Mutations in a nanobody designed against FMN dependent NADH:quinone oxidoreductase

Target, FMN dependent NADH:quinone oxidoreductase: MNLFRLDASIRIDGSVSRGVADSVEAAWRGDQPHPAVLRRDLGAAPLPAGAWADAVTGGHLPAEQRTAPQTEALALAAELADEVLAADAYLLAVPLYNFGVPQHVKTWVDLLMTDPRLRPGSGQPLAGRPAALVVVRGGGYGPGTPREGWDHGTPWLRRIFGDVFGLDLHEVEAELTLAEVNPAMEALRGQAAQSLRDAHSTAQDHGRTLADRVRTPVG

Starting nanobody: QVQLVESGGGSVQAGGSLRLSCAASGRTDIIFAMAWFRQAPGKERENVAVILRSSSFTYYAESVKGRFTISRDNAKNTVYLQMNSLKPEDTAVYYCAATSGPKAGLDDPDKMDYWGQGTQVTVSS

Folding the sequences together gives this model.
Amino acid sequence: MNLFRLDASIRIDGSVSRGVADSVEAAWRGDQPHPAVLRRDLGAAPLPAGAWADAVTGGHLPAEQRTAPQTEALALAAELADEVLAADAYLLAVPLYNFGVPQHVKTWVDLLMTDPRLRPGSGQPLAGRPAALVVVRGGGYGPGTPREGWDHGTPWLRRIFGDVFGLDLHEVEAELTLAEVNPAMEALRGQAAQSLRDAHSTAQDHGRTLADRVRTPVG
Amino acid sequence: QVQLVESGGGSVQAGGSLRLSCAASGRTDIIFAMAWFRQAPGKERENVAVILRSSSFTYYAESVKGRFTISRDNAKNTVYLQMNSLKPEDTAVYYCAATSGPKAGLDDPDKMDYWGQGTQVTVSS
Repeated sequence: MNLFRLDASIRIDGSVSRGVADSVEAAWRGDQPHPAVLRRDLGAAPLPAGAWADAVTGGHLPAEQRTAPQTEALALAAELADEVLAADAYLLAVPLYNFGVPQHVKTWVDLLMTDPRLRPGSGQPLAGRPAALVVVRGGGYGPGTPREGWDHGTPWLRRIFGDVFGLDLHEVEAELTLAEVNPAMEALRGQAAQSLRDAHSTAQDHGRTLADRVRTPVG
Repeated sequence: QVQLVESGGGSVQAGGSLRLSCAASGRTDIIFAMAWFRQAPGKERENVAVILRSSSFTYYAESVKGRFTISRDNAKNTVYLQMNSLKPEDTAVYYCAATSGPKAGLDDPDKMDYWGQGTQVTVSS
């Protein structure tokens, strides 16, 4: 069984989203005989900045009229699409940056959607496949907080992965992740610790759920 | 219509090596993934290795990991299985398989759309 894992945190060490994702993956691996993980780390190895424009413009041309960058961008889009199309389950670890999705996650989704197999209207080839969506927020965005209603990242992720791709999303969140390093949030450190404990507990549950959904008894 | 032809099977002593080839012909443009399966006498057909057409991603059965390598030459529409450190337990008929269009469950033989005729690999003690 094959898990596709996306990491998007720009931090390699000390990343909450990577840590919670590790809990999902460990639980997923522990509940099956033949685990395989393909990892796309957008934080450590971001995609080329011009690739989306080259893929879009090259996609409207016959192959013989494409420039070398257009051909390379379309090949990259096909590679990214293959990774996603071949997976039995998904682990998508996305921190909230500036109230929205990280720029490199947007780039990755935009490139996927240049591939004819994954663009809107393609028949949803991923529909019903199980996914864990890990969302991490530096502050609090819930009711009664100063930023209530300011999270524009999570609804976008649900739109793309849940509605457009049709994945069966199992969500995990961790908030207040800056509380340990931001003096203005010192009073929130207890709530932050609880949020993190709950996130890891839910991550373990979702990892087992993903494994149960895709397990082959004689694999 | 895709046709798959395996070659490279044979007999070898334990610890030896063999390289299997699978040439694809016909509508090779529709291939999403290619795979090797094997079937030992009295056992069910099992996945050995999988390779995607457009990605460098590969995966292997645990029993062959580190000993077998799947690779491809897209210009020749050919997939290879390099089998090193062969054991008597590797004795089986090895089948090349392919699937058209994207799908999950590529280690499941029921998900494959095209099959070769198979090639015998025999590893003696």

The site on the target comprised a helix bearing acidic Glu79, Asp82 and Glu83 and nonpolar Leu85 and Ala86, strands carrying Asn2 and Leu38, and loops carrying Asp88, Arg117 and Arg129. Numbering is sequential along each chain and follows no antibody scheme. All structures were predicted, and every binding outcome was computed from them rather than measured. Each candidate was made by mutating the template, the best nanobody up to that point.

Consider first Phe32 to Ser in CDR1, with Ser54 to Arg and Tyr59 to Ile in CDR2. These mutations were predicted to hurt binding severely. Phe32 had rested on target Asp82, Leu85 and Ala86, and Tyr59 on target Asn2 and Ala36. Losing both rings may have removed needed packing, but the candidate could not be placed reliably.

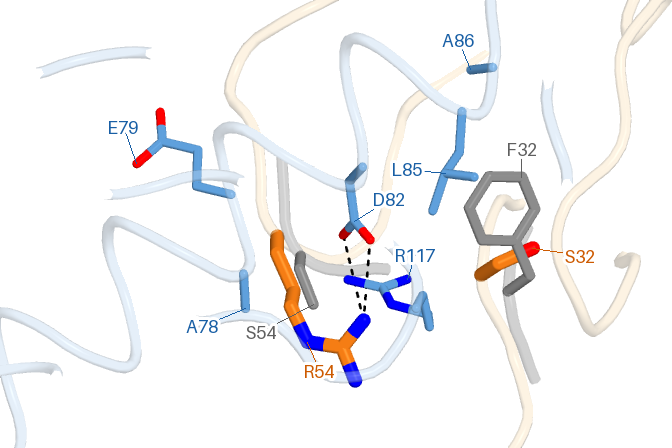
Ser54 to Arg and Phe32 to Ser, with old side chains in gray, new ones in orange, and target residues including Asp82 and Leu85 in blue. In every panel, a dashed line is a polar contact in that particular model; some don't hold up in repeat predictions, and the text doesn't count them.

Leu52 to Val, Ser54 to Thr, Phe57 to Met and Tyr59 to Ala yielded a binder predicted to grip far less firmly than the template. No dependable complex emerged. Leu52 had lain against the target helix, and Phe57 and Tyr59 against its strands, so trimming them probably left CDR2 poorly supported.

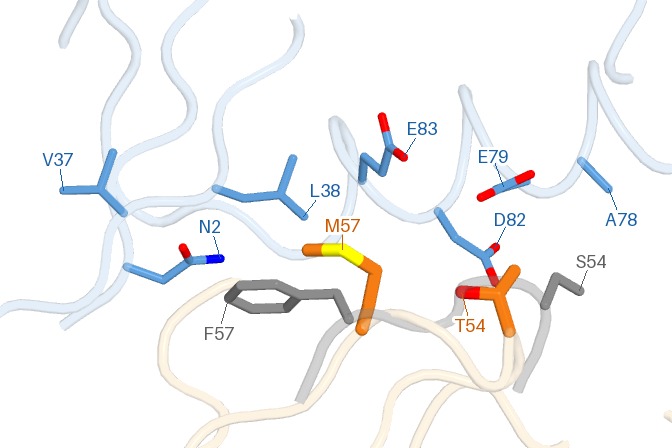
Phe57 to Met and Ser54 to Thr, overlaid on the template's pose, with target Leu38 and Asp82.

Our calculations indicated that Ser54 to Arg, Thr58 to Ala, Asp107 to Asn and Asp110 to Glu strongly favored complex formation. Arg54 replaced the serine's hydrogen bonds to target Asp82 with a salt bridge, despite approaching target Arg117, and binder Ser55 gained a hydrogen bond to target Glu83. Position 107 lost its hydrogen bond to target Met1, while positions 58 and 110 made no lasting contact. Charge pairing was the likeliest benefit, though no mutation was tested alone. This candidate became the template.

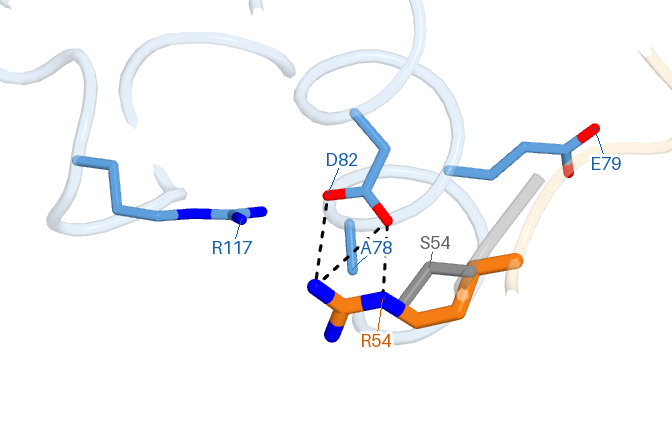
Ser54 to Arg, with target Glu79, Asp82 and Arg117.

Under Leu52 to Gly, Arg54 to Asn and Leu106 to Asn, predicted affinity fell sharply. Positions 52 and 54 lost hold of the target, the salt bridge disappeared, and the nanobody shifted. New hydrogen bonds from Asn106 to the backbone of target Ala86, and from binder Ser56 to target Asp82, apparently could not compensate.

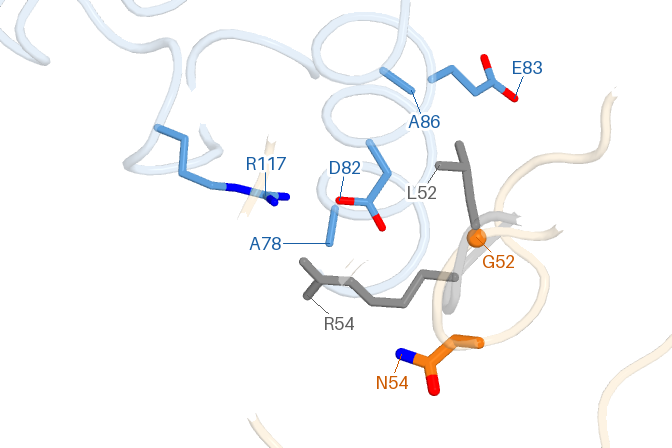
Arg54 to Asn and Leu52 to Gly, with target Asp82, Glu83 and Ala86.

The next candidate combined Arg54 to Asp, Ser55 to Ala, Ala104 to Asn and Asn107 to Leu. These were predicted to hurt binding greatly. The new geometry was uncertain, but Asp54 would be expected to repel target Asp82, and Ala55 lacked the hydroxyl available for bonding to target Glu83.

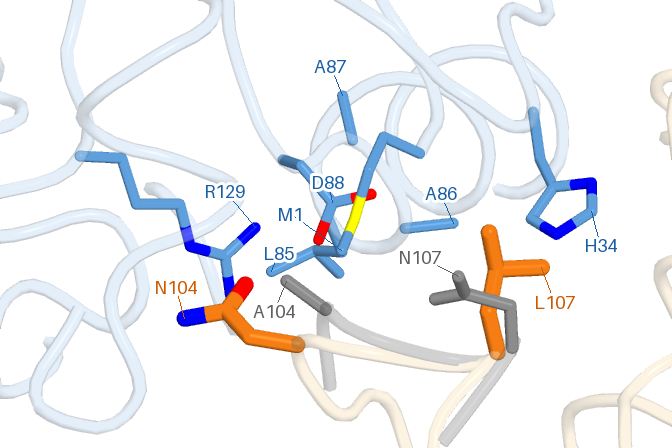
Ala104 to Asn and Asn107 to Leu, overlaid on the template's pose, with target Met1 and Asp88.

Phe57 to Arg, Lys103 to Arg and Ala104 to Lys yielded a binder predicted to grip more firmly than the template. Phe57 had lain against target Asn2, Val37 and Leu38. Arg57 kept the last of these contacts and added a salt bridge to target Glu83 and a hydrogen bond to the backbone of target Arg39. Arginine's long stem and charged tip seemed to suit this boundary between strand and acidic helix, even with target Arg40 nearby. In CDR3, Lys104 retained contact with target Asp88 and reached the like-charged target Arg129, while position 103 stayed peripheral. All three mutations were carried forward.

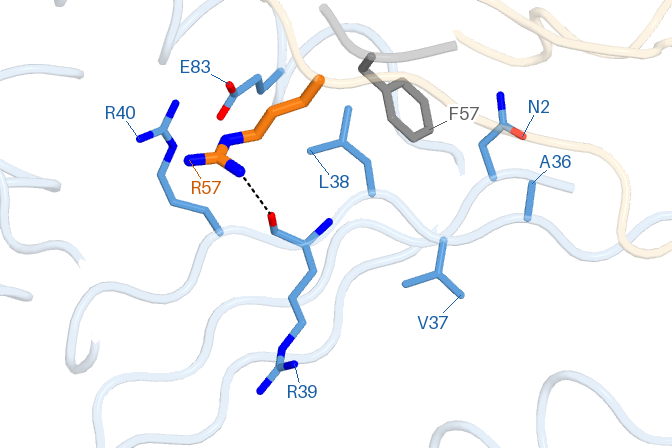
Phe57 to Arg, with target Leu38, Arg39, Arg40 and Glu83.

Our calculations indicated that Arg54 to Ser, Arg57 to Phe and Ala58 to Thr strongly disfavored complex formation. These reversions gave no trustworthy structure, probably because they removed the arginines paired with target Asp82 and Glu83.

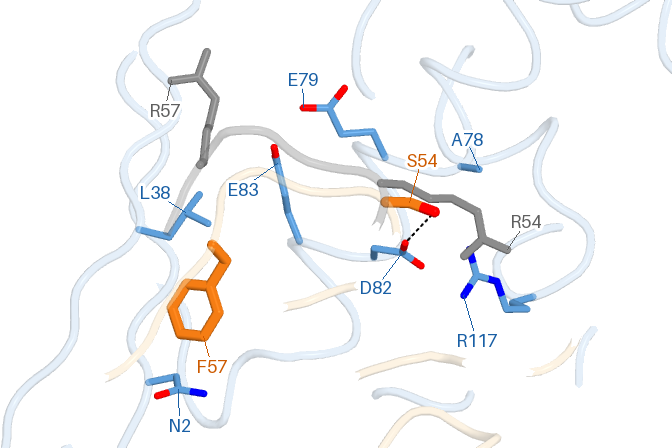
Arg54 to Ser and Arg57 to Phe, with target Leu38, Asp82 and Glu83.

Under Arg53 to Trp, Asp108 to Asn and Met112 to Phe, predicted affinity went up. None of these positions touched the target consistently before or after, and some contacts elsewhere lapsed, including the hydrogen bond from binder Ser55 to target Glu83. The contacts therefore did not explain the gain. This candidate became the template.

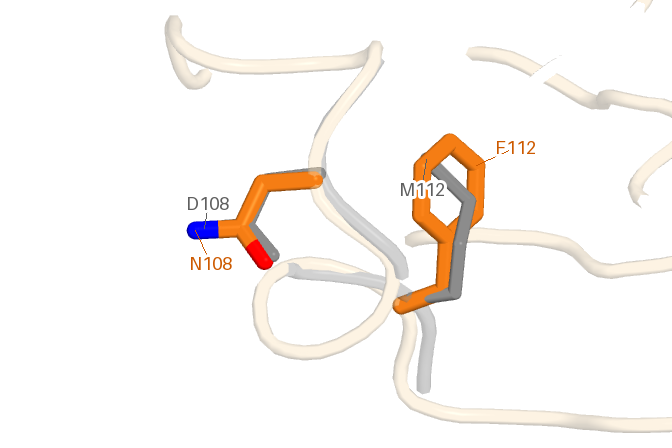
Asp108 to Asn and Met112 to Phe, with no target residue near enough to draw.

Consider next Arg54 to Ser, Ser55 to Asp, Arg103 to Lys and Lys104 to Arg. Together they were predicted to hurt binding badly. No reliable arrangement was found, but removing the arginine at target Asp82 and adding an acid beside target Glu79 plausibly turned attraction into repulsion.

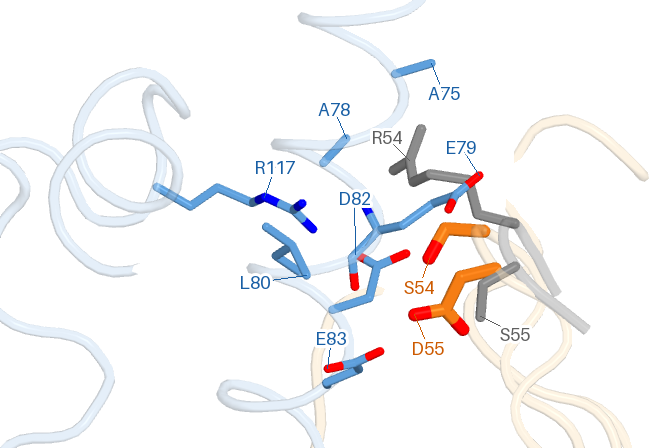
Arg54 to Ser and Ser55 to Asp, overlaid on the template's pose, with target Glu79 and Asp82.

Leu52 to Ile, Arg103 to Gln, Lys104 to Tyr and Gly105 to Tyr yielded a binder expected to hold the target much less firmly. Its placement was unresolved. The Gly105 backbone had hydrogen bonded to target Asp88, and adjacent tyrosines may have crowded that close approach.

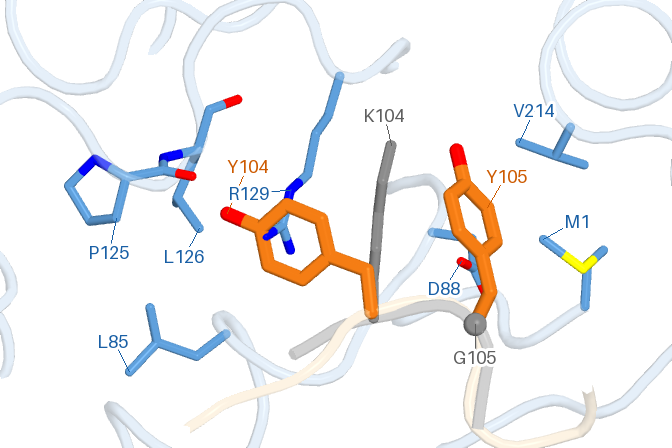
Lys104 to Tyr and Gly105 to Tyr, overlaid on the template's pose, with target Asp88 and Arg129.

Our calculations indicated that Phe32 to Arg, Leu52 to Phe and Lys104 to Arg strongly disfavored association. Arg32 formed a salt bridge with target Asp82 but sat near target Arg117, and binder Arg54 lost its own bridge. Phe52 reached target Leu38, and Arg104 paired with target Asp88. The new contacts apparently did not repay the loss of the Phe32 ring and the Arg54 pairing.

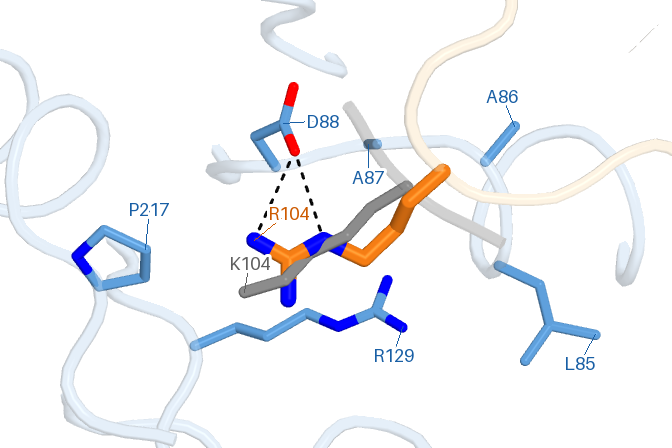
Lys104 to Arg, with target Asp88 and Arg129.

Under Arg54 to Ser, Arg57 to Phe and Lys104 to Ser, modelled affinity dropped steeply. Ser54 hydrogen bonded to target Asp82, Phe57 returned to the target strands, and Ser104 still touched target Asp88. The likely cost was the loss of both arginine salt bridges and another between framework Glu62 and target Arg29.

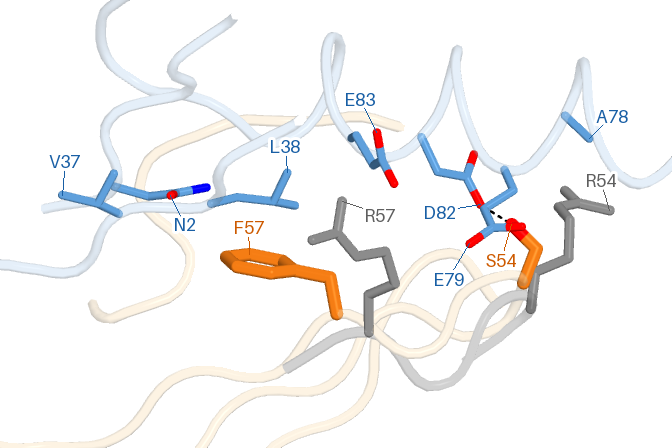
Arg57 to Phe and Arg54 to Ser, with target Val37, Leu38, Asp82 and Glu83.

Another candidate carried Arg54 to Ser, Arg57 to Phe, Gly101 to Val and Lys104 to Ala. This set was predicted to hurt binding severely, and its complex was ill defined. Gly101 had made no persistent contact, so the missing charges opposite the target helix offered the simpler explanation.

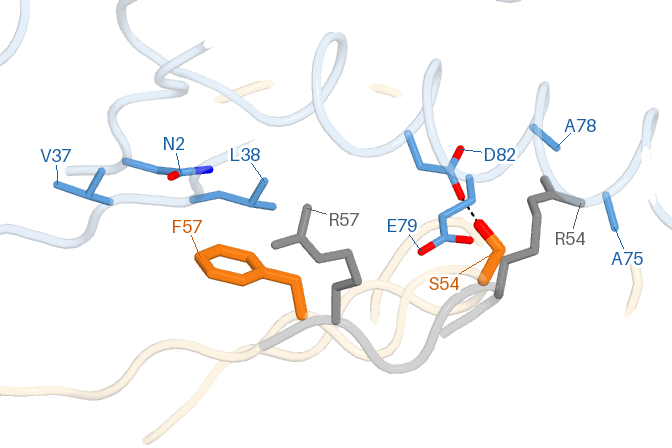
Arg57 to Phe and Arg54 to Ser, with target Leu38, Glu79 and Asp82.

Leu52 to Tyr, Arg54 to Asn and Arg57 to Asn yielded a binder with a far weaker predicted grip than the template. Its contacts could not be assigned. Asparagine presumably lacked the reach and charge needed for target Asp82 and Glu83, and tyrosine may have been too bulky where Leu52 had met those residues.

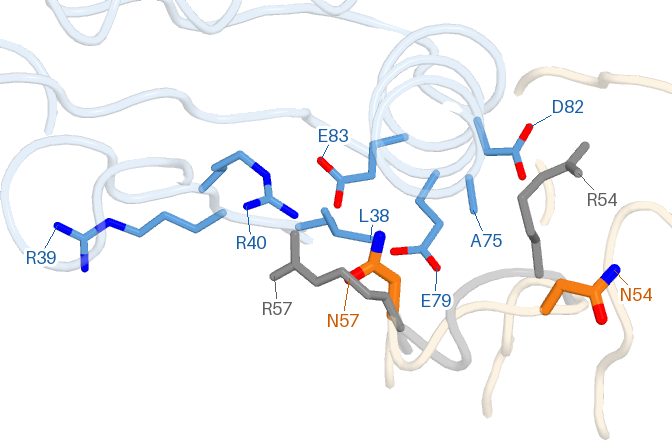
Arg57 to Asn and Arg54 to Asn, overlaid on the template's pose, with target Asp82 and Glu83.

Our calculations indicated that Leu52 to Asn, Arg57 to Gln, Tyr59 to His and Lys104 to Tyr heavily disfavored complex formation. No convincing orientation emerged, even with binder Arg54 retained. Neutral Gln57 could not form a salt bridge with target Glu83, and His59 may have covered target Asn2, Ala36 and Leu38 less well than tyrosine.

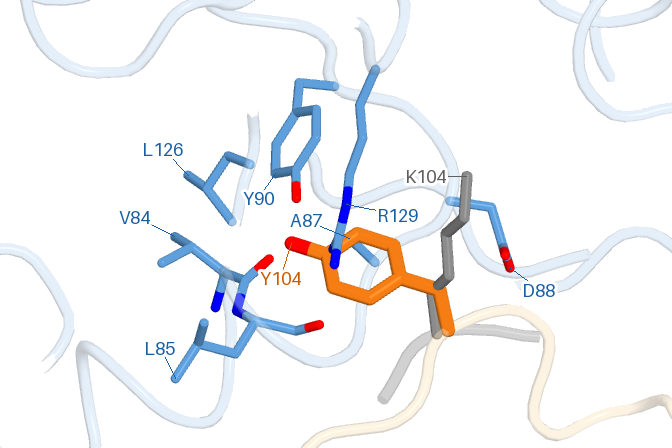
Lys104 to Tyr, overlaid on the template's pose, with target Asp88 and Arg129.

Under Arg54 to Ser, Arg57 to Phe and Lys104 to Ala, computed affinity went far down. Ser54 hydrogen bonded to target Asp82, Phe57 lay on target Val37 and Leu38, and Ala104 touched target Asp88. These neutral contacts seemed poor substitutes for salt bridges, and the loss occurred even with binder Gly101 intact.

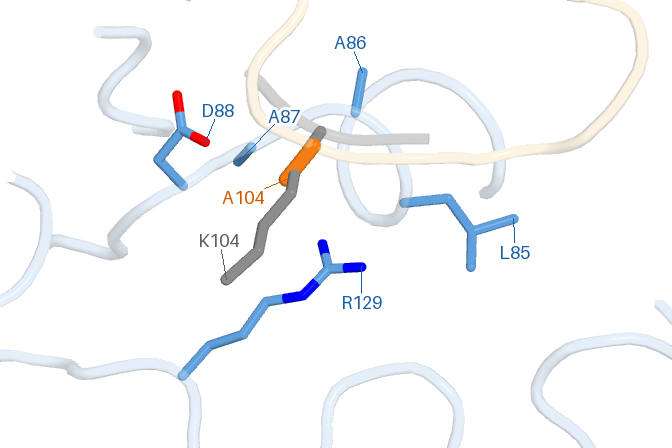
Lys104 to Ala, with target Asp88 and Arg129.

Consider Phe32 to Asp, Leu52 to Ala and Gly105 to Arg. They were predicted to hurt binding greatly. Although the complex was too uncertain to inspect, Asp32 would have faced the like-charged target Asp82, Ala52 offered less packing surface, and Arg105 may have disturbed the backbone bond to target Asp88.

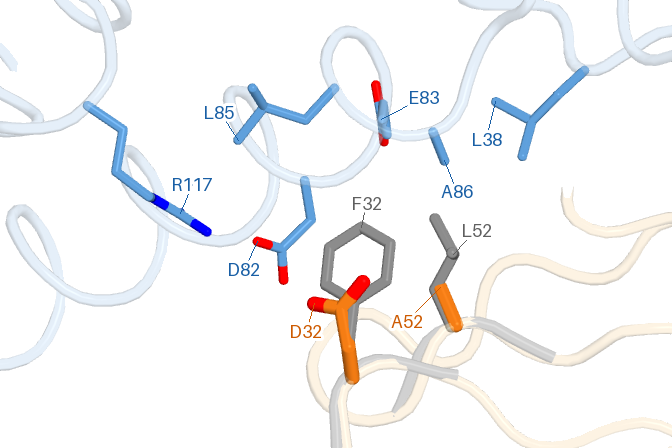
Phe32 to Asp and Leu52 to Ala, overlaid on the template's pose, with target Asp82 and Ala86.

The best design was the eighth candidate, predicted to bind far better than the starting nanobody. It had accumulated Trp53, Arg54, Arg57, Ala58, Arg103, Lys104, Asn107, Asn108, Glu110 and Phe112.

Final nanobody: QVQLVESGGGSVQAGGSLRLSCAASGRTDIIFAMAWFRQAPGKERENVAVILWRSSRAYYAESVKGRFTISRDNAKNTVYLQMNSLKPEDTAVYYCAATSGPRKGLNNPEKFDYWGQGTQVTVSS

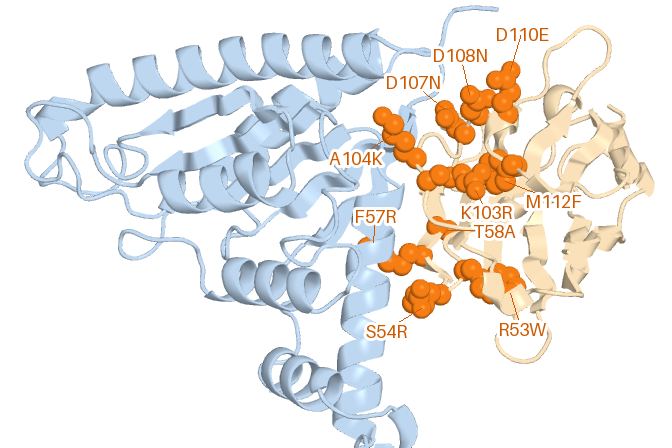
The final complex, with the target in pale blue, the binder in pale orange and side chains that differ from the start as orange spheres.

Against this target, the predictions favored long, positive side chains facing the acidic helix, with binder Arg54 paired to target Asp82 and binder Arg57 to target Glu83. Around them, they favored keeping the binder's aromatic Phe32 and aliphatic Leu52 on the helix and Tyr59 on the strands. In CDR3, the preferred design had Lys104 and a small Gly105 against target Asp88. Binder Trp53, Asn108 and Phe112 were favored as a group, for reasons the contacts did not reveal. Because mutations always came in combinations, these individual roles remain inferences. The predictions argued against neutral replacements for the CDR2 arginines, acids facing the helix, a competing arginine at binder position 32, smaller packing residues and bulk at binder position 105.